The starting design was an 87-residue minibinder that laid two helices against its target, a DUF721 domain-containing protein from unclassified Candidatus Peregrinibacteria.

Starting design: SKMELVQQLRDLARQERREKQRLIEQAERAIRRARKRGPRALRRAKARHRRRIARLRRLYTARFNVRFAELLRVAEEDAREEELRNN

Target (possibly one domain of the protein): MTKAANRYGVGKEIQAVKICHDFSQMIPVLFYDKETPEKYIKPAYFKKDMLVIEVESPAWAQEIIMRKPQIIDEMNKKAGRQIIKSLRTQLR

This is the structural model for those sequences.
Amino acid sequence: MTKAANRYGVGKEIQAVKICHDFSQMIPVLFYDKETPEKYIKPAYFKKDMLVIEVESPAWAQEIIMRKPQIIDEMNKKAGRQIIKSLRTQLR
Amino acid sequence: SKMELVQQLRDLARQERREKQRLIEQAERAIRRARKRGPRALRRAKARHRRRIARLRRLYTARFNVRFAELLRVAEEDAREEELRNN
């Protein structure tokens, strides 16, 4: 009974909360060499298979975009399926 | 209920954000002071911040996972009950 519907059965709202939380926890690992990366990078929302990330500057947007395939792959591995299809940044 | 658990997850995220913000503010002050003292002091200030963030991360990952697992169980039970009623 743990079919694909079961994973989506937690609802889109629940899924969005989980995805954003997981990304938030990934930030200090991805940017271990930066001082306070969690200040400049925050999940904004997850909708229609797209994770939108709020960043404080174009430089941080570039840091995220350079790691886009890595971020998507790691997040989907953690989720156990291909739930994130795209990733975008927006300035605060 | 499912909505109560979703709200609990949001409340946990909000609480974590508040605690994280406090750690960031403390780190910014400590790093500013350490930068004036030299590279060794700067490395120590950064390391302290990383440890504090890692501890916060560990705590809230555990809390989030407990609540999320419960939410999944509730959602699965509701789906099973709905399926049985429709048969």
């Amino acid at each position: 009974m743990t079919k694909a519907a079961n994973r989506y059965g937690v609802g889109k709202e629940i899924q969005a909360v989980k995805i954003c939380h997981d990304f938030s926890q990934m930030i200090p690992v991805l940017f271990y060499d930066k001082e306070t990366p969690e200040k400049y990078i925050k999940p904004a929302y997850f909708k229609k298979d797209m994770l939108v990330i709020e960043v404080e500057s174009p430089a941080w947007a570039q840091e995220i975009i350079m790691r886009k395939p890595q971020i998507i792959d790691e997040m989907n591995k953690k989720a156990g399926r291909q739930i994130i299809k795209s990733l975008r940044t927006q300035l605060r | 209920s499912k909505m109560e658990l979703v709200q609990q997850l949001r409340d946990l995220a909000r609480q974590e954000r508040r605690e994280k913000q406090r750690l960031i503010e403390q780190a910014e002050r400590a790093i500013r002071r350490a930068r004036k003292r030299g590279p060794r002091a700067l490395r120590r200030a950064k390391a302290r911040h990383r440890r504090r963030i890692a501890r916060l991360r560990r705590l809230y990952t555990a809390r989030f996972n407990v609540r999320f697992a419960e939410l999944l169980r509730v959602a699965e039970e509701d789906a099973r009950e709905e399926e049985l009623r429709n048969n």

On the binder's second helix, Phe64, Phe68 and Leu71 covered a patch formed by target Ile14, Val17, Lys18 and His21. Salt bridges lay to either side, including binder Arg10 to target Glu13 and binder Lys46 to target Glu35. All structures and outcomes here were computed, not measured, with each effect judged by comparing predicted interfaces. Each mutant was built on and compared with the reference, meaning the best design up to that point.

Mutant 1 had arginine in place of Tyr60, a second-helix residue that only grazed target His21. Checked in silico, it looked like a large downgrade and was dropped. The arginine found no steady partner. Binder Leu9 left target Val17 and binder Arg50 lost its hydrogen bond to the target backbone, although binder Glu16 gained one to His21. The tyrosine's light contact does not explain so large an effect; its ring may have supported the binder's own packing.

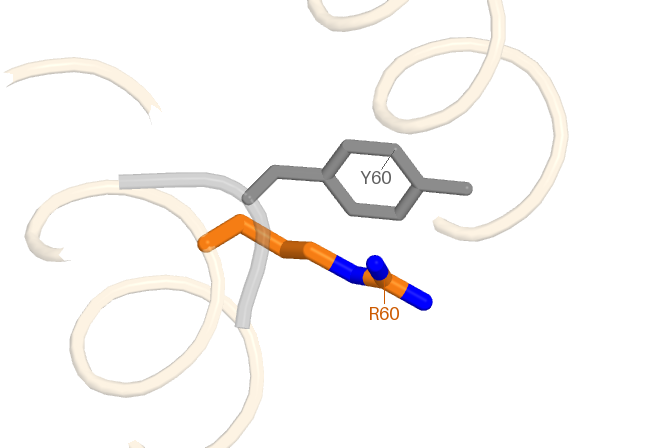
Arginine in place of Tyr60, with the old side chain gray and the new one orange; target residues, blue in these close-ups, were too distant to draw here. These views use one predicted model apiece and draw its polar contacts as dashes; a bond that most other predictions lack is treated as absent in the text.

Mutant 2 had histidine in place of Lys20, which reached from the first helix to hydrogen-bond with target Ser24 and rest against target Glu38. With this change, predicted binding appeared diminished, so the lysine stayed. Histidine lost the hydrogen bond and only brushed Glu38. A shorter, mostly neutral ring probably suited that acidic neighbour less well than a flexible, positive side chain.

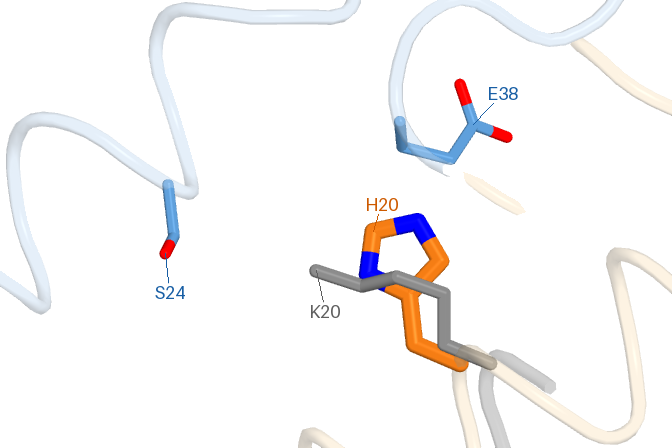
Histidine in place of Lys20, with target Ser24 and Glu38.

Mutant 3 put aspartate in place of Thr61, on the second helix just within reach of target His21 and Gln25. On this prediction, the change would make binding stronger, and the mutant became the reference. Asp61 hydrogen-bonded to His21 and lay against Gln25. Elsewhere, binder Glu76 met target Ala4, while binder Lys20 gave up its bond to target Ser24, suggesting that bond was dispensable. The gain likely came from offering the histidine a good hydrogen-bond acceptor.

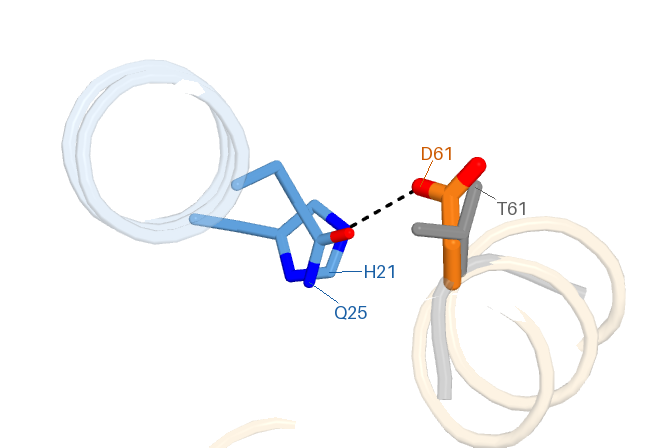
Aspartate in place of Thr61, with target His21 and Gln25.

Mutant 4 had arginine in place of Lys46, the second-helix residue paired with target Glu35. The computed verdict on binding was essentially unchanged from the reference, which kept its lysine. Arginine made the same salt bridge, so either positive side chain apparently served.

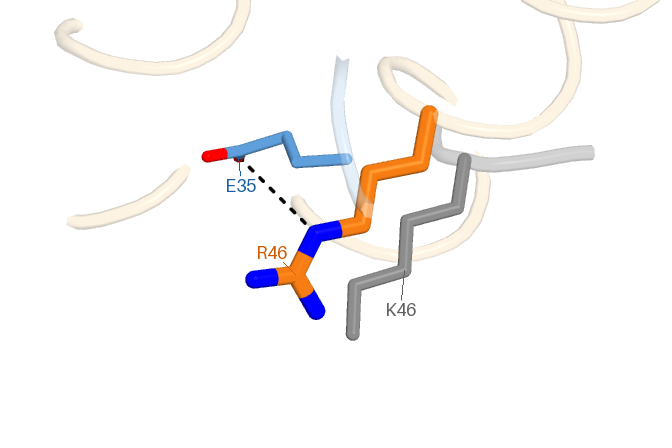
Arginine in place of Lys46, with target Glu35.

Mutant 5 carried glutamate in place of Ala79, which touched target Tyr8 from late in the second helix. In silico it looked like a wash and was not kept. Glutamate lay against target Lys3 and Ala4 and hydrogen-bonded to the latter's backbone. That bond may have only repaid the cost of taking water away from a charged group.

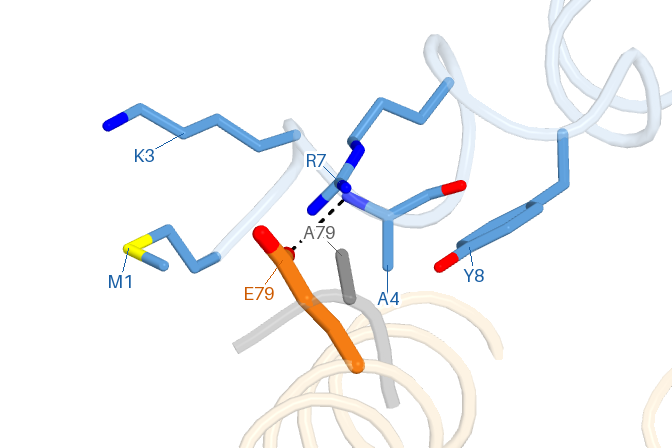
Glutamate in place of Ala79, with target residues including Lys3, Ala4 and Tyr8.

Mutant 6 had valine in place of Arg57, which lay across target Gln25 and Pro28 from the second helix. With valine present, modelled binding appeared unaffected, and the arginine was retained. Val57 touched target Gln25 and Val29 and made a backbone hydrogen bond to Gln25. The binder also shifted: the start of its first helix gained contacts with target Tyr8, Val10 and Ile14, while its Lys20 and Ile24 left target Glu38. These gains and losses plausibly cancelled.

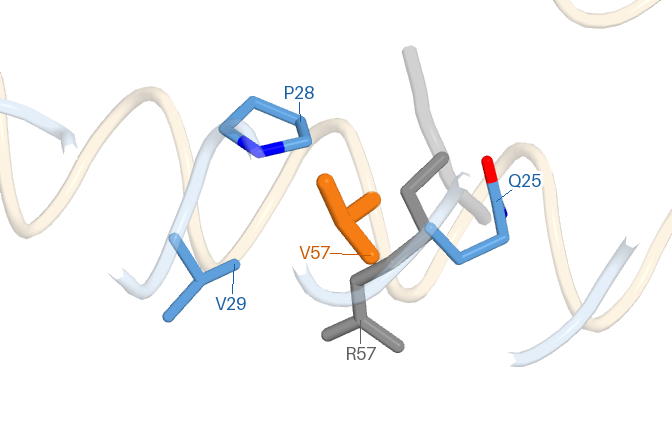
Valine in place of Arg57, with the old binder laid onto the new pose beside target Gln25, Pro28 and Val29.

Mutant 7 put methionine in place of Ile53, a second-helix residue seated against target Pro28 and Glu38. The prediction was for stronger binding, and this became the reference, with Asp61 carried along. Met53 kept the Glu38 contact, while binder Arg57 gained a salt bridge to Glu38 and a backbone hydrogen bond to target Gln25. The unbranched, flexible methionine may have let the arginine settle. That apparently outweighed the costs, which included binder Arg35 losing its bridge to target Glu35 and binder Arg17 approaching the like charge of target Lys42.

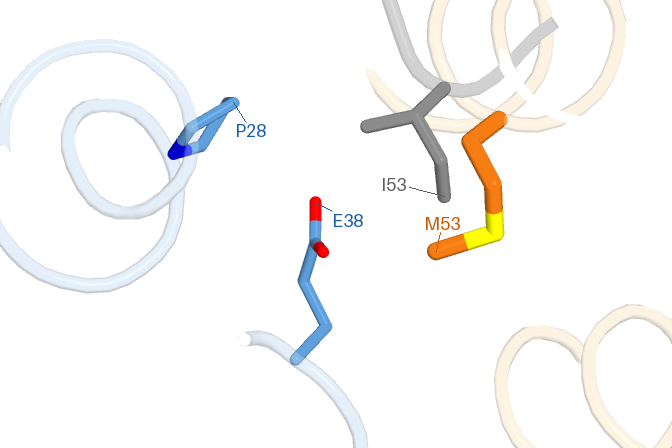
Methionine in place of Ile53, with target Pro28 and Glu38.

Mutant 8 again had valine in place of Arg57, which now bridged to target Glu38 as well as contacting Gln25 and Pro28. Computed binding was weakened relative to the reference, and the change was discarded. Valine touched only Gln25, with neither the salt bridge nor the backbone hydrogen bond. A change that had been neutral beside Ile53 was costly beside Met53, probably because the arginine now did more.

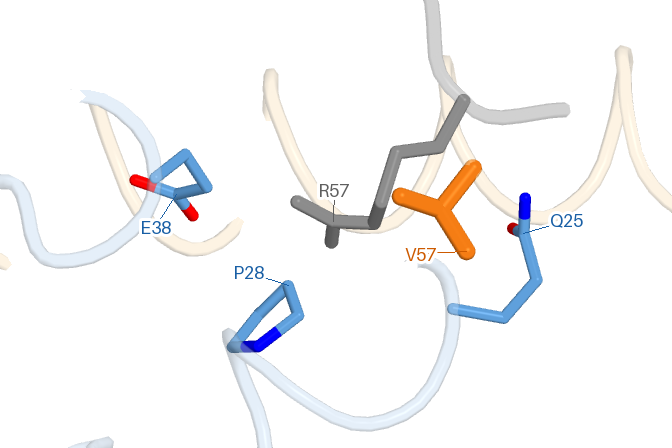
Valine in place of Arg57, with target Gln25, Pro28 and Glu38.

Mutant 9 had lysine in place of Met3, which leaned on target Glu13 from the start of the first helix. Checked computationally, it came out about even, and methionine stayed. Despite the opposite charge nearby, the lysine made no lasting contact, perhaps because it remained mobile and solvated at the helix end.

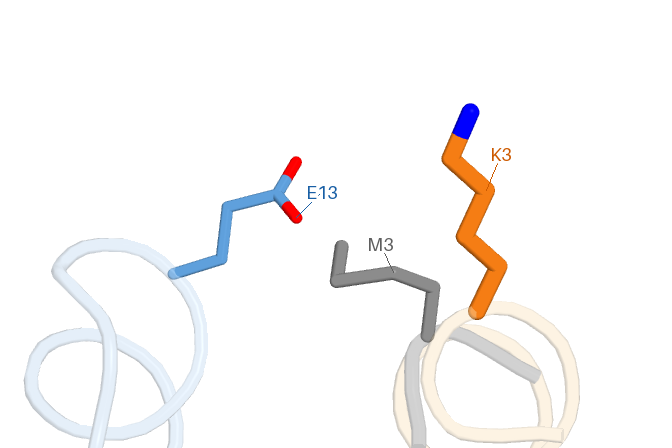
Lysine in place of Met3, with target Glu13.

Mutant 10 carried leucine in place of Ala79, which in this reference only skimmed target Ala4. In the presence of leucine, predicted binding appeared much the same, and it was not adopted. The larger side chain found no stable hold on the target. Together with the glutamate result, this suggested a peripheral position.

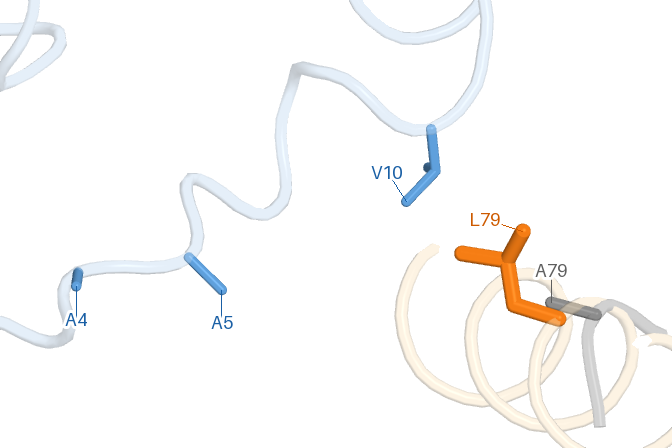
Leucine in place of Ala79, with target Ala4, Ala5 and Val10.

Mutant 11 put alanine in place of Lys2, which rested on target Val10 at the tip of the first helix. On this prediction, binding would be stronger, and Ala2 joined Met53 and Asp61 in the reference. Alanine scarcely reached Val10, while binder Lys20 regained a contact with target Glu38 that had lapsed in mutant 7. Removing a charge beside a hydrophobic residue may have helped, but the contacts gave no clear explanation.

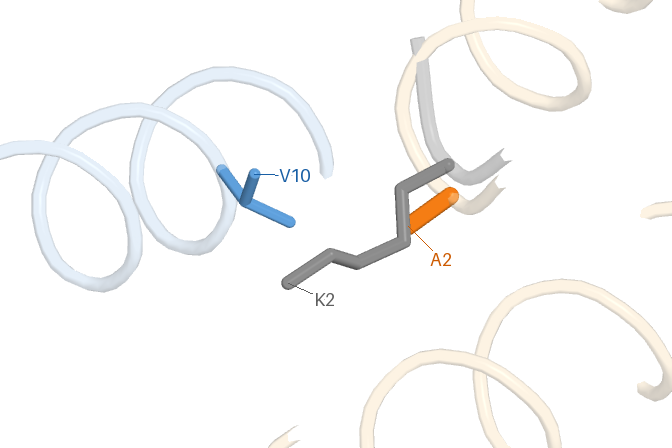
Alanine in place of Lys2, with target Val10.

Mutant 12 had threonine in place of Phe64, whose ring extended from the second helix over target Val17, Lys18 and His21. The computed verdict was greatly weakened binding, and phenylalanine stayed. The mutant could not be placed on the target with confidence, so no new contacts could be assigned. A small polar side chain presumably could not replace a broad ring spanning the valine, the histidine and the lysine's hydrocarbon stem.

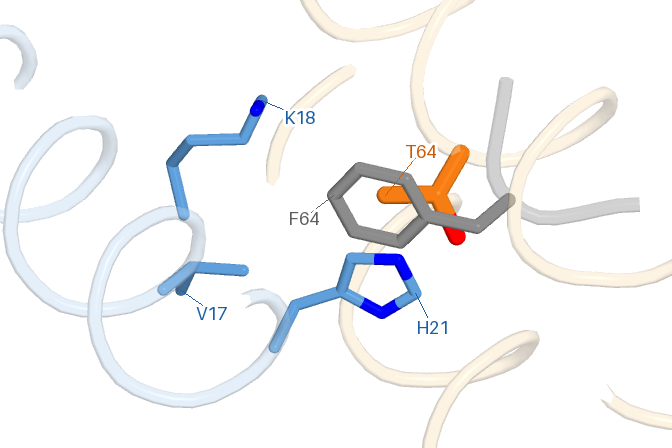
Threonine in place of Phe64, with target Val17, Lys18 and His21.

Mutant 13 had leucine in place of His49, a second-helix residue in marginal contact with target Thr36. In silico it looked like neither an upgrade nor a downgrade, and the reference stood. Leucine touched Thr36 just as lightly, suggesting that neither side chain contributed much. A new salt bridge from binder Lys20 to target Glu38 brought no evident benefit.

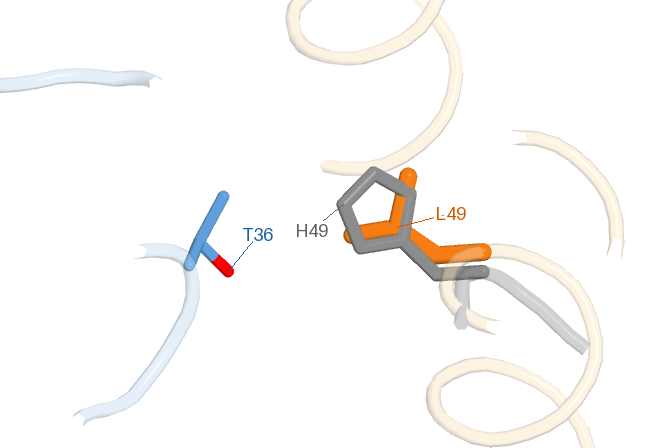
Leucine in place of His49, with target Thr36.

Mutant 14 carried isoleucine in place of Val6, which sat against target Glu13 from the first helix. With isoleucine there, modelled binding appeared unaffected, and valine was kept. The new side chain reached target Ile14 as well as Glu13, but one extra carbon probably buried too little surface to matter.

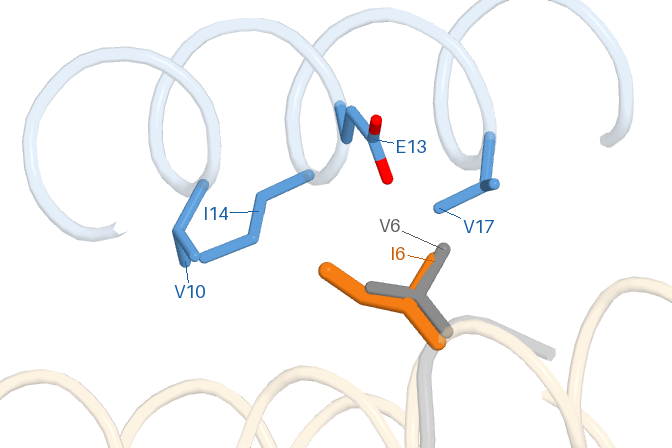
Isoleucine in place of Val6, with target Val10, Glu13, Ile14 and Val17.

Mutant 15 put tryptophan in place of Glu28, a first-helix residue salt-bridged to target Lys39. Binding was predicted to be little different, and the change was not carried forward. Tryptophan had no consistent target contact, while binder Lys20 gained a salt bridge to target Glu38. Either the original bridge was worth little or the new one compensated.

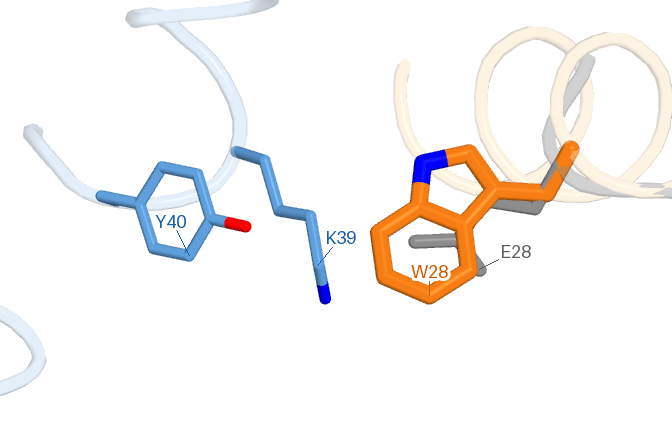
Tryptophan in place of Glu28, with target Lys39 and Tyr40.

Mutant 16 had arginine in place of Val6, the first-helix neighbour of target Glu13. Computed binding was greatly weakened relative to the reference, and the mutant was dropped. Arg6 did form a salt bridge with Glu13, but the binder moved: its Arg10 lost the existing bridge to that glutamate, and its Met3 came away from target Val10 and Glu13. New bonds from binder Arg35 and His49 to target Glu35 and Glu38 did not make up for this. Since isoleucine was tolerated, the position probably suited a compact hydrophobic residue, whereas arginine competed with Arg10.

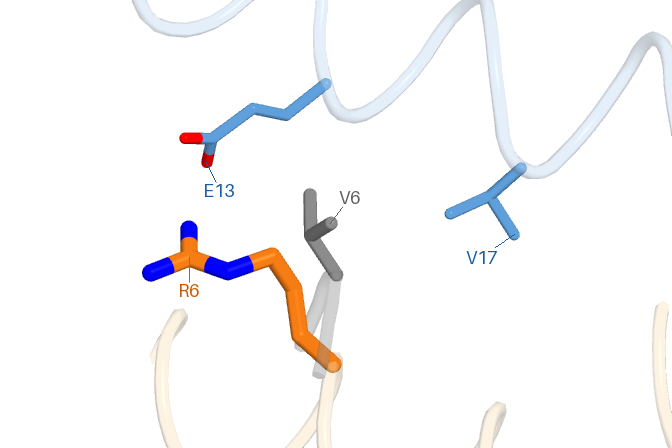
Arginine in place of Val6, with target Glu13 and Val17.

The best design overall was mutant 11, with alanine in place of Lys2, methionine in place of Ile53 and aspartate in place of Thr61. It ranked far above the start in predicted binding, and its interface was modelled with confidence.

Final design: SAMELVQQLRDLARQERREKQRLIEQAERAIRRARKRGPRALRRAKARHRRRMARLRRLYDARFNVRFAELLRVAEEDAREEELRNN

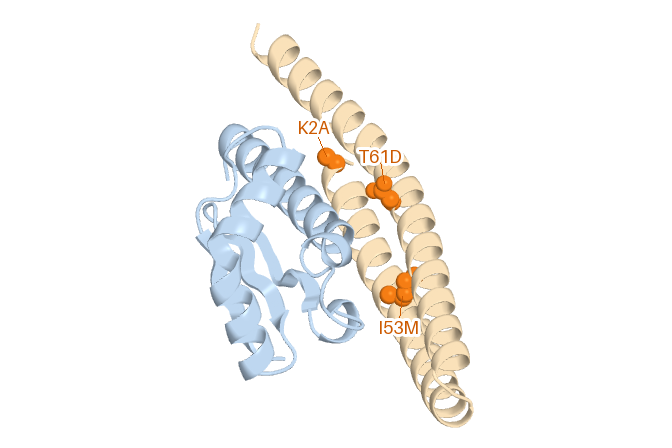
The whole final complex, with the target pale blue, the binder pale orange and the side chains that differ from the start as orange spheres.

The predictions favored a binder anchored by its second helix, with a large aromatic residue at position 64 over target Val17, Lys18 and His21. Binder Phe68 and Leu71 extended that patch to target Ile14, though neither was varied. Along the same helix, the preferred residues were aspartate at 61 to hydrogen-bond with target His21, and flexible methionine at 53 together with arginine at 57 to engage target Glu38. On the first helix, the predictions favored small alanine at 2, lysine over histidine at 20, and valine or isoleucine at 6, leaving binder Arg10 paired with target Glu13.

Binder position 46 accepted either lysine or arginine opposite target Glu35, and positions 3, 28, 49 and 79 were indifferent to the changes tried. The changes to avoid, on these predictions, were a small polar residue at 64, arginine at 6 or in place of Tyr60, and shortening Arg57 once it reached target Glu38. A new salt bridge or hydrogen bond was not enough by itself to improve predicted binding, and had to be weighed against the contacts it displaced.